A histidine on one of the target's helices lies amid the binding site, where the starting binder meets it with both side chains and backbone. The target is a competence protein from Domibacillus, possibly a single domain of it, and the binder is a 91-residue minibinder.

Target sequence: MNKQPGNAINEYVINENTLFLEPVRYGEYTKVYEKNSEPVMIKKTPLKIIRHSCIRHLSTYDGRREASAKVLGINRKVPINVDHLKGTYLFPTISHLKPDCVWITLSHLKYLEKVDKKQTKITFMDGQWIVIPVSPLAVHNQIMMTKELYERGNAETPSIRTEKVARAQYVVGVKENVISFFYPQNRE

Starting design: MVIELKGEQTVKELIEQVEKMPGIPPMMRGFIRKFLKEVAEKIPPDDIVEVRLMVFKVMGHDKVSFVVRNKGYTLRLAAYDDEYAISIHKL

In silico complex, binder last:
Amino acid sequence: MNKQPGNAINEYVINENTLFLEPVRYGEYTKVYEKNSEPVMIKKTPLKIIRHSCIRHLSTYDGRREASAKVLGINRKVPINVDHLKGTYLFPTISHLKPDCVWITLSHLKYLEKVDKKQTKITFMDGQWIVIPVSPLAVHNQIMMTKELYERGNAETPSIRTEKVARAQYVVGVKENVISFFYPQNRE
Amino acid sequence: MVIELKGEQTVKELIEQVEKMPGIPPMMRGFIRKFLKEVAEKIPPDDIVEVRLMVFKVMGHDKVSFVVRNKGYTLRLAAYDDEYAISIHKL
Repeated sequence: MNKQPGNAINEYVINENTLFLEPVRYGEYTKVYEKNSEPVMIKKTPLKIIRHSCIRHLSTYDGRREASAKVLGINRKVPINVDHLKGTYLFPTISHLKPDCVWITLSHLKYLEKVDKKQTKITFMDGQWIVIPVSPLAVHNQIMMTKELYERGNAETPSIRTEKVARAQYVVGVKENVISFFYPQNRE
Repeated sequence: MVIELKGEQTVKELIEQVEKMPGIPPMMRGFIRKFLKEVAEKIPPDDIVEVRLMVFKVMGHDKVSFVVRNKGYTLRLAAYDDEYAISIHKL
């Protein structure tokens, strides 16, 4: 017997308040968490929601994934820009083909904490959190790749002439808000 | 605190510069040296690479993100406390 949660919604577009997509019932439903709100239950896999959302922003998921993979030099667990205008970037926690893949929005992420060697607690700016069965090292890597994708999508093009213009820059920071530098939201 | 290296330079210059950088935790230096060995095996010492190295601590956890790339390779080191992973992507 399939119990329909509240007023079941069969369509969802990822937006600026979307924190993460958690598959439930082996991907039959997605529990979508939004900033300062109760989760919404969607009768679609996380990937179907992402595909739909990409189309609503006039591009395909497959095209966006391919571009991200090339830009980052990776071929697995590829982060994606869903909404260029709002800067909405999501990363998969494991292979996007797996039914238990959680997708997380970079812009709302506050920090991660080790639960144990195989589990990570991810905390968002509004205090919501999730524990996933993915190592802290793996989550850290996904965050940094997604931040790189964001930076490349928002960087000015270098000089049209391909010349060595600047030597590498070394910086030692004493800033109190290190996470906001690497994760694109202010903390503290 | 964050320690960052960003820019373009030869592989040889990168290795020399990273060895001079102060403040990197000893365990992370070990991971970085292993990573730079992989870089040197794939990319000649005089070839120019795009580099982003970040060494930082968040909530008591030491972290490294180190990316080295040219037109033939993207090499990455990720480190979290006492664990690390190196990935190599050939174009």

All structures and outcomes here are computed from models of the interface, and none is measured. Each trial makes two replacements in the working design, the best binder so far, and is compared with it.

## Trial 1: Glu13 and Val67

With phenylalanine in place of Glu13 and isoleucine in place of Val67, predicted binding is much weaker. Position 13, in the binder's first helix, trades a salt bridge with target Arg167 for packing against target Tyr170, while position 67 still only grazes target Glu148. The binder shifts, and its first strand loses backbone hydrogen bonds to target Val171 and Gly173.

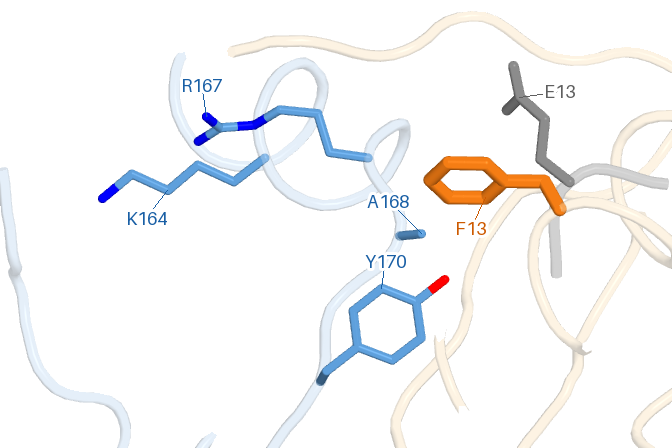
Phenylalanine (orange) in place of Glu13 (gray), with target Arg167 and Tyr170 (blue). These views use one predicted model apiece and draw its polar contacts as dashes; the description keeps to bonds found in a majority of the models.

## Trial 2: Arg52 and Ser65

Asparagine in place of Arg52 and leucine in place of Ser65 are expected to hurt greatly. Leucine extends the contact with target Met144 to His140 and Phe182, but neutral asparagine cannot keep the salt bridge to target Glu151. Binder Glu50 and Phe56 also lose contacts, and these losses may outweigh the added packing.

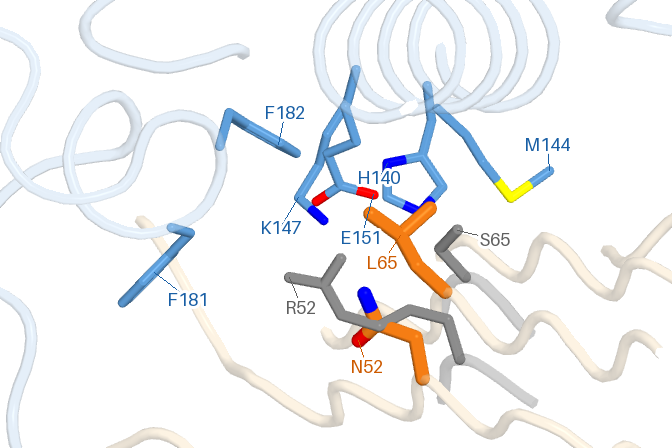
Leucine in place of Ser65 and asparagine in place of Arg52, with target His140, Met144 and Glu151.

## Trial 3: Glu50 and Arg76

Glutamine in place of Glu50 and glutamate in place of Arg76 make the modelled interaction far weaker. Before the change, Glu50 pairs with target Arg152, and Arg76 engages target Leu72, Met145 and Glu148. The variant cannot be placed reliably, plausibly because it removes both salt bridges and sets a negative charge near Glu148.

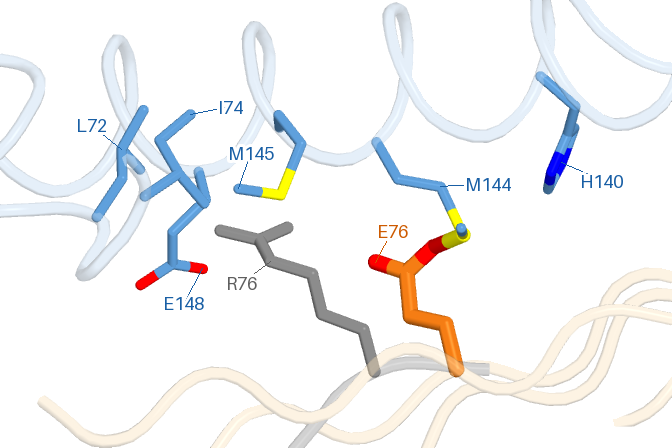
Glutamate in place of Arg76, with target Leu72, Met145 and Glu148.

## Trial 4: Phe56 and Val58

A design with threonine in place of Phe56 and isoleucine in place of Val58 is predicted to bind worse. The phenylalanine ring, on the second strand, lies against target His140, Met144 and Val178, whereas the small threonine holds no lasting contact. Isoleucine sits more snugly on Val178, apparently without making up the loss.

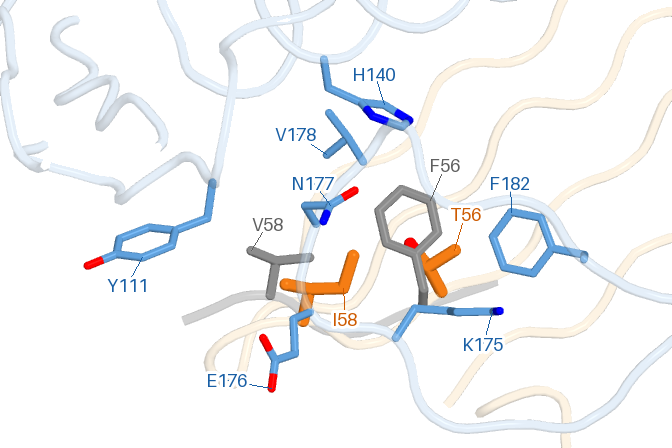
Threonine in place of Phe56 and isoleucine in place of Val58, with target His140 and Val178.

## Trial 5: Arg69 and Glu83

Leucine in place of Arg69 and aspartate in place of Glu83 leave predicted binding about the same and are not kept. Leucine gives up a salt bridge to target Glu148 but removes a positive charge beside target Arg152, effects that may cancel. Aspartate settles against target Leu137, and the binder shifts, losing some first-strand contacts.

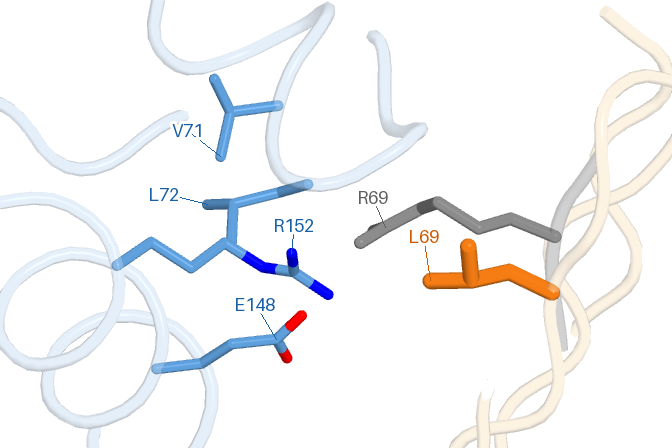
Leucine in place of Arg69, with target Glu148 and Arg152.

## Trial 6: Met59 and Glu83

Tryptophan in place of Met59 with leucine in place of Glu83 is predicted to be very harmful. Met59, in a loop, rests on target Tyr111, and Glu83 skims target Lys117 and Leu137. The variant has no dependable binding geometry, so contacts cannot explain the result.

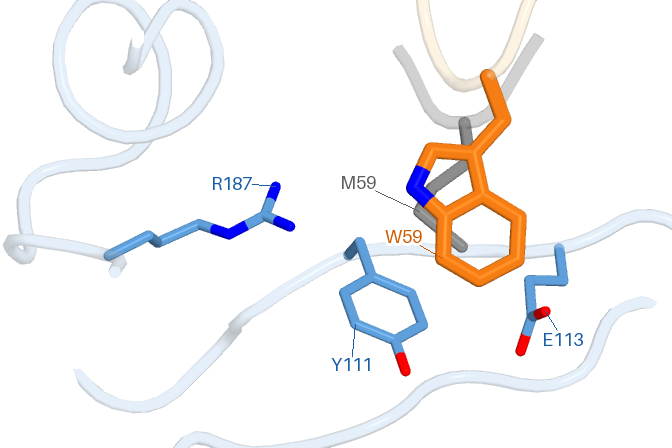
Tryptophan in place of Met59, overlaid on the earlier pose, with target Tyr111 and Glu113.

## Trial 7: Glu13 and Ala85

Predicted binding is far weaker with leucine in place of Glu13 and valine in place of Ala85. Leucine cannot form the salt bridge to target Arg167, and valine enlarges a side chain at the edge of target Leu137. The binder's placement becomes uncertain, and the lost charge is one possible cause.

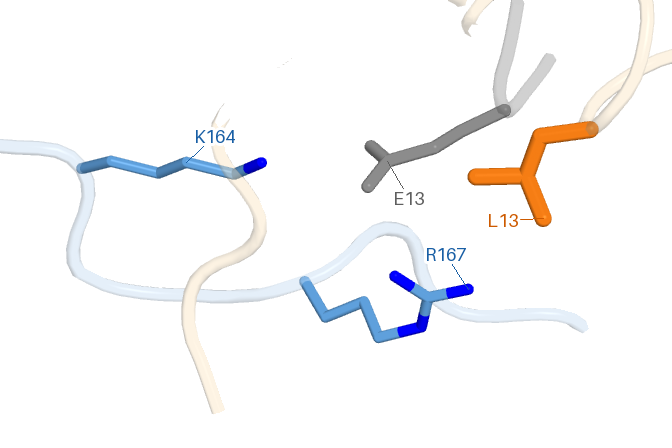
Leucine in place of Glu13, overlaid on the earlier pose, with target Lys164 and Arg167.

## Trial 8: Glu8 and Lys63

With aspartate in place of Glu8 and tyrosine in place of Lys63, predicted binding is stronger, and this becomes the working design. Position 63, on the third strand, loses a hydrogen bond to target Tyr183 but stays against target His140, whose ring may suit an aromatic neighbour. Position 8 remains peripheral, while binder Met54 gains contact with target Lys147.

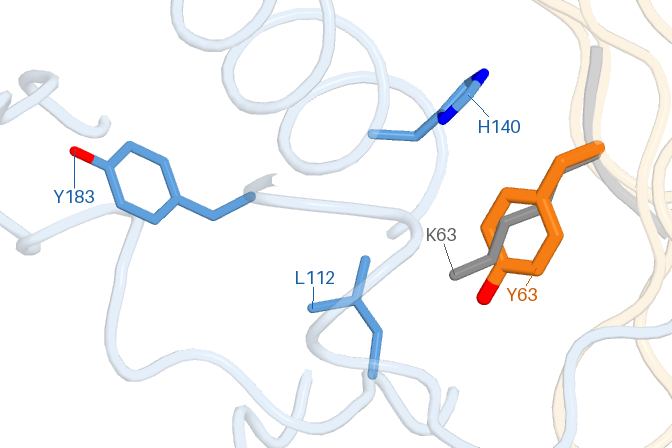
Tyrosine in place of Lys63, with target His140 and Tyr183.

## Trial 9: Glu13 and Ala79

Aspartate in place of Glu13 and tyrosine in place of Ala79 are expected to hurt considerably. Aspartate keeps the charge but loses the salt bridge to target Arg167, perhaps for lack of reach. The bulky tyrosine only brushes target Leu137, and the binder shifts, breaking the hydrogen bond from its Val64 backbone to target His140.

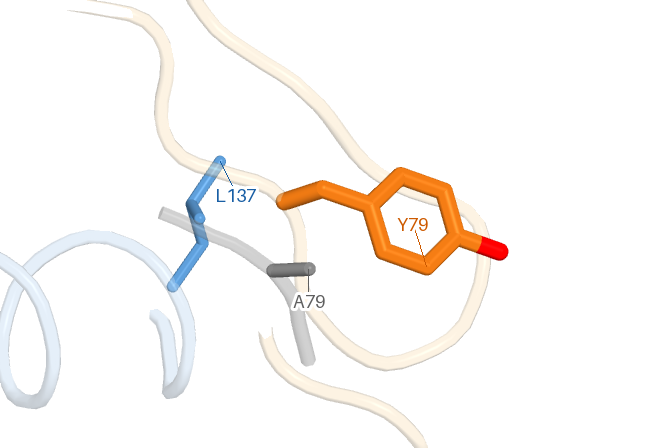
Tyrosine in place of Ala79, with target Leu137.

## Trial 10: Ala79 and Glu83

Threonine in place of Ala79 and serine in place of Glu83 give a much weaker modelled interaction. Both positions previously make only glancing contact. Now Thr79 forms a backbone hydrogen bond to target His140 and Ser83 lies against target Leu137, gains that leave the decline unexplained.

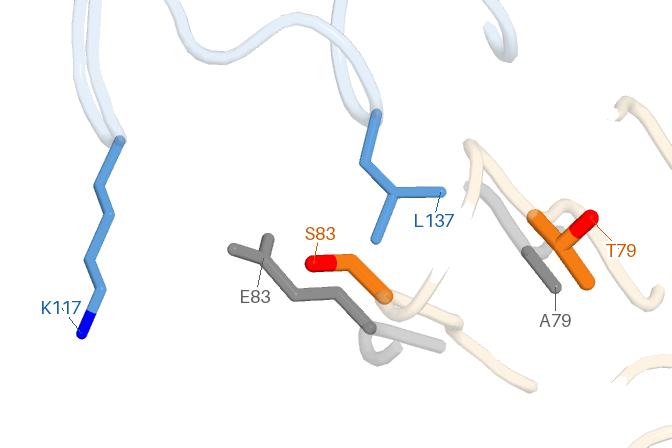
Threonine in place of Ala79 and serine in place of Glu83, with target Lys117 and Leu137.

## Trial 11: Gln9 and Val58

Isoleucine in place of Gln9 and glutamine in place of Val58 are predicted to be helpful, and both are carried forward. Valine rests on target Val178, whereas the longer, polar glutamine hydrogen-bonds to the backbone of target Lys110 and lies along target Tyr111 and Ile179. Position 9 makes little contact either way, though its contribution cannot be separated.

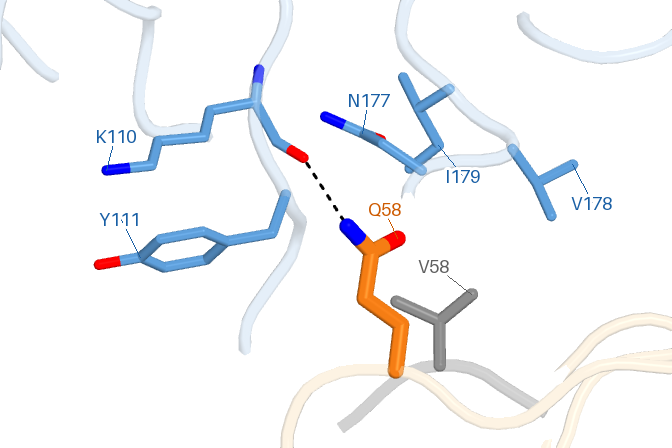
Glutamine in place of Val58, with target Lys110, Tyr111 and Ile179.

## Trial 12: Asp8 and Gln58

With glutamate in place of Asp8 and valine in place of Gln58, both reversions, the design is predicted to bind far worse. In the working design, Asp8 now forms a salt bridge with target Arg161 and backbone hydrogen bonds with target Arg167 and Ala168. Glutamate loses these, and valine gives up target Lys110, Tyr111 and Ile179 for Val178. Either loss could matter.

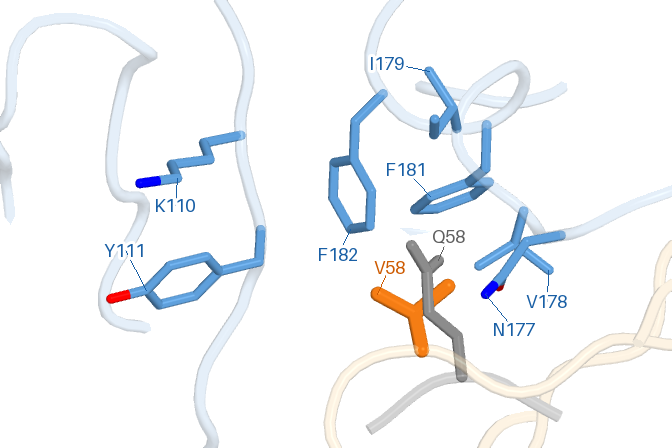
Valine in place of Gln58, with target Lys110, Tyr111 and Val178.

## Trial 13: Thr74 and Tyr80

Isoleucine in place of Thr74 and phenylalanine in place of Tyr80, both on the fourth strand, are expected to help and join the working design. The ring still covers target Lys114, Pro136 and Leu137, suggesting that this largely nonpolar contact needs no hydroxyl. Isoleucine eases away from target Gly73, while binder Met59 and His61 gain contacts with target Glu113 and Lys114, respectively.

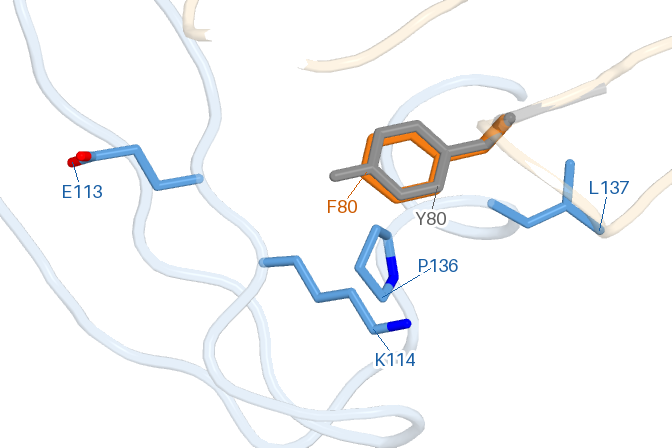
Phenylalanine in place of Tyr80, with target Lys114, Pro136 and Leu137.

## Trial 14: Glu4 and Phe56

Lysine in place of Glu4 and threonine in place of Phe56 weaken the modelled interaction. The charge reversal removes a salt bridge to target Lys175, and the backbone pairing of position 4 slips from target Gly173 to Val171. Threonine again forfeits the ring's contact with target His140 and Val178.

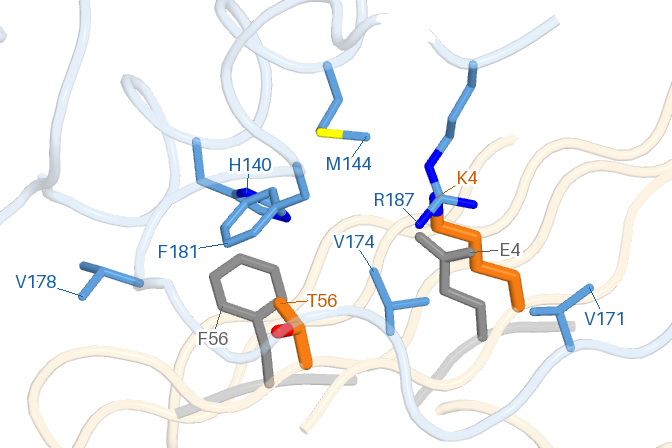
Lysine in place of Glu4 and threonine in place of Phe56, with target His140, Val171 and Val178.

## Trial 15: Glu4 and Lys6

Valine in place of Glu4 and valine in place of Lys6 are predicted to be harmless but are not adopted. The salt bridge to target Lys175 disappears, as do backbone hydrogen bonds to target Gly173 and Val171. These contacts may therefore be dispensable here.

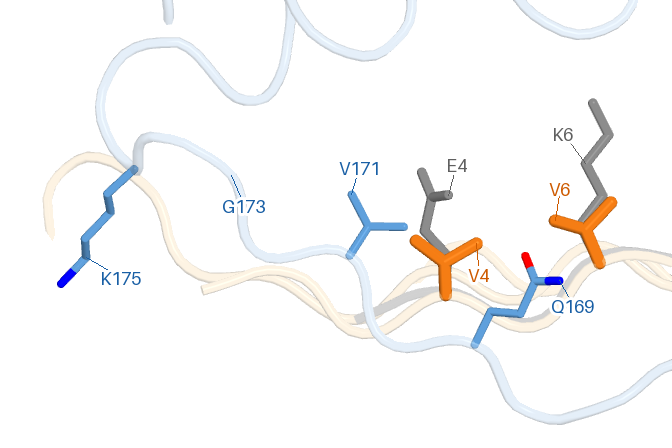
Valines in place of Glu4 and Lys6, with target Val171, Gly173 and Lys175.

## Trial 16: Glu50 and Tyr63

With aspartate in place of Glu50 and glutamate in place of Tyr63, predicted binding hardly changes, and the working design stands. The shorter acid still pairs with target Arg152. Glu63 stays against target His140 and adds a hydrogen bond to it, which may compensate for the missing ring.

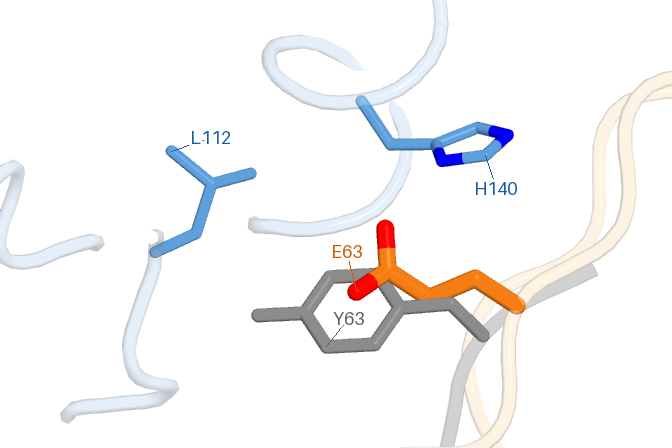
Glutamate in place of Tyr63, with target Leu112 and His140.

## Trial 17: Arg69 and Glu83

Glutamate in place of Arg69 and aspartate in place of Glu83 are expected to make little difference and are not retained. Position 69 switches its salt bridge from target Glu148 to Arg152, so either charge appears to meet both attraction and repulsion. The binder shifts, its Glu50 loses Arg152, and position 83 moves from target Lys117 to Leu137.

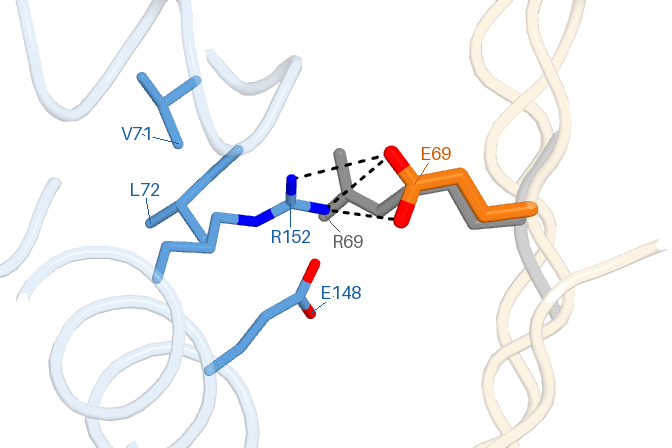
Glutamate in place of Arg69, with target Glu148 and Arg152.

## Trial 18: Val67 and Arg76

Arginine in place of Val67 and histidine in place of Arg76 leave the modelled interaction about as strong, and neither is kept. Where valine makes scant contact, Arg67 forms salt bridges with target Glu148 and Glu151. This may offset changes at position 76, which keeps target Met145 but loses Leu72 and exchanges its Glu148 salt bridge for a hydrogen bond.

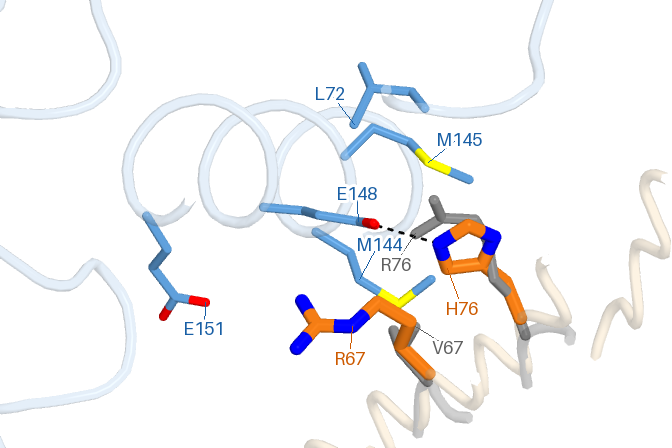
Arginine in place of Val67 and histidine in place of Arg76, with target Met145, Glu148 and Glu151.

## The resulting design

The best design comes from trial 13 and is predicted to bind far better than the start, with a confidently modelled interface. It carries Asp8, Ile9, Gln58, Tyr63, Ile74 and Phe80.

Final sequence: MVIELKGDITVKELIEQVEKMPGIPPMMRGFIRKFLKEVAEKIPPDDIVEVRLMVFKQMGHDYVSFVVRNKGYILRLAAFDDEYAISIHKL

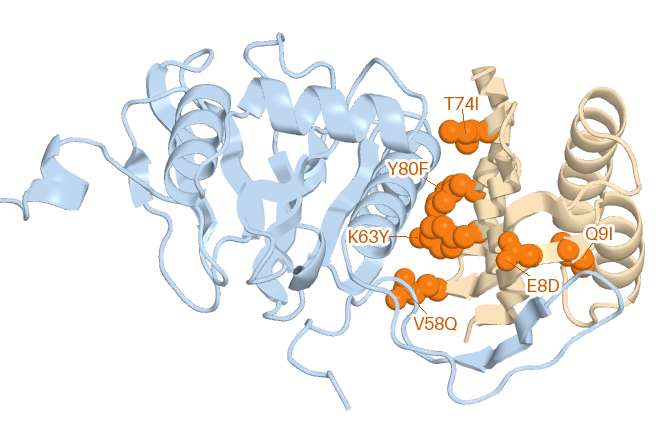
The final complex, with the target pale blue, the binder pale orange and side chains that differ from the start as orange spheres.

Because replacements come in pairs, preferences at single positions are inferences. The predictions favor a binder sheet that lays aromatic rings on the target: Phe56 against target His140 and Val178, and Phe80 against target Pro136 and Leu137. They also favor glutamine at binder position 58, reaching the backbone of target Lys110, and aspartate at position 8, on the strand that pairs with the target's own. Position 63 accepts tyrosine or glutamate beside His140.

Along the charged face of the target helix, the predictions favor an acid at binder position 50 for target Arg152, arginine at 52 for target Glu151, and arginine at 76, or at 67 alongside His76, for target Glu148. Binder position 69 is tolerant. Changes to avoid, each seen only in pairs with weaker predicted binding, are replacing binder Glu13, shrinking Phe56 to threonine, enlarging Ala79, removing the charge of Arg52 and reversing that of Arg76.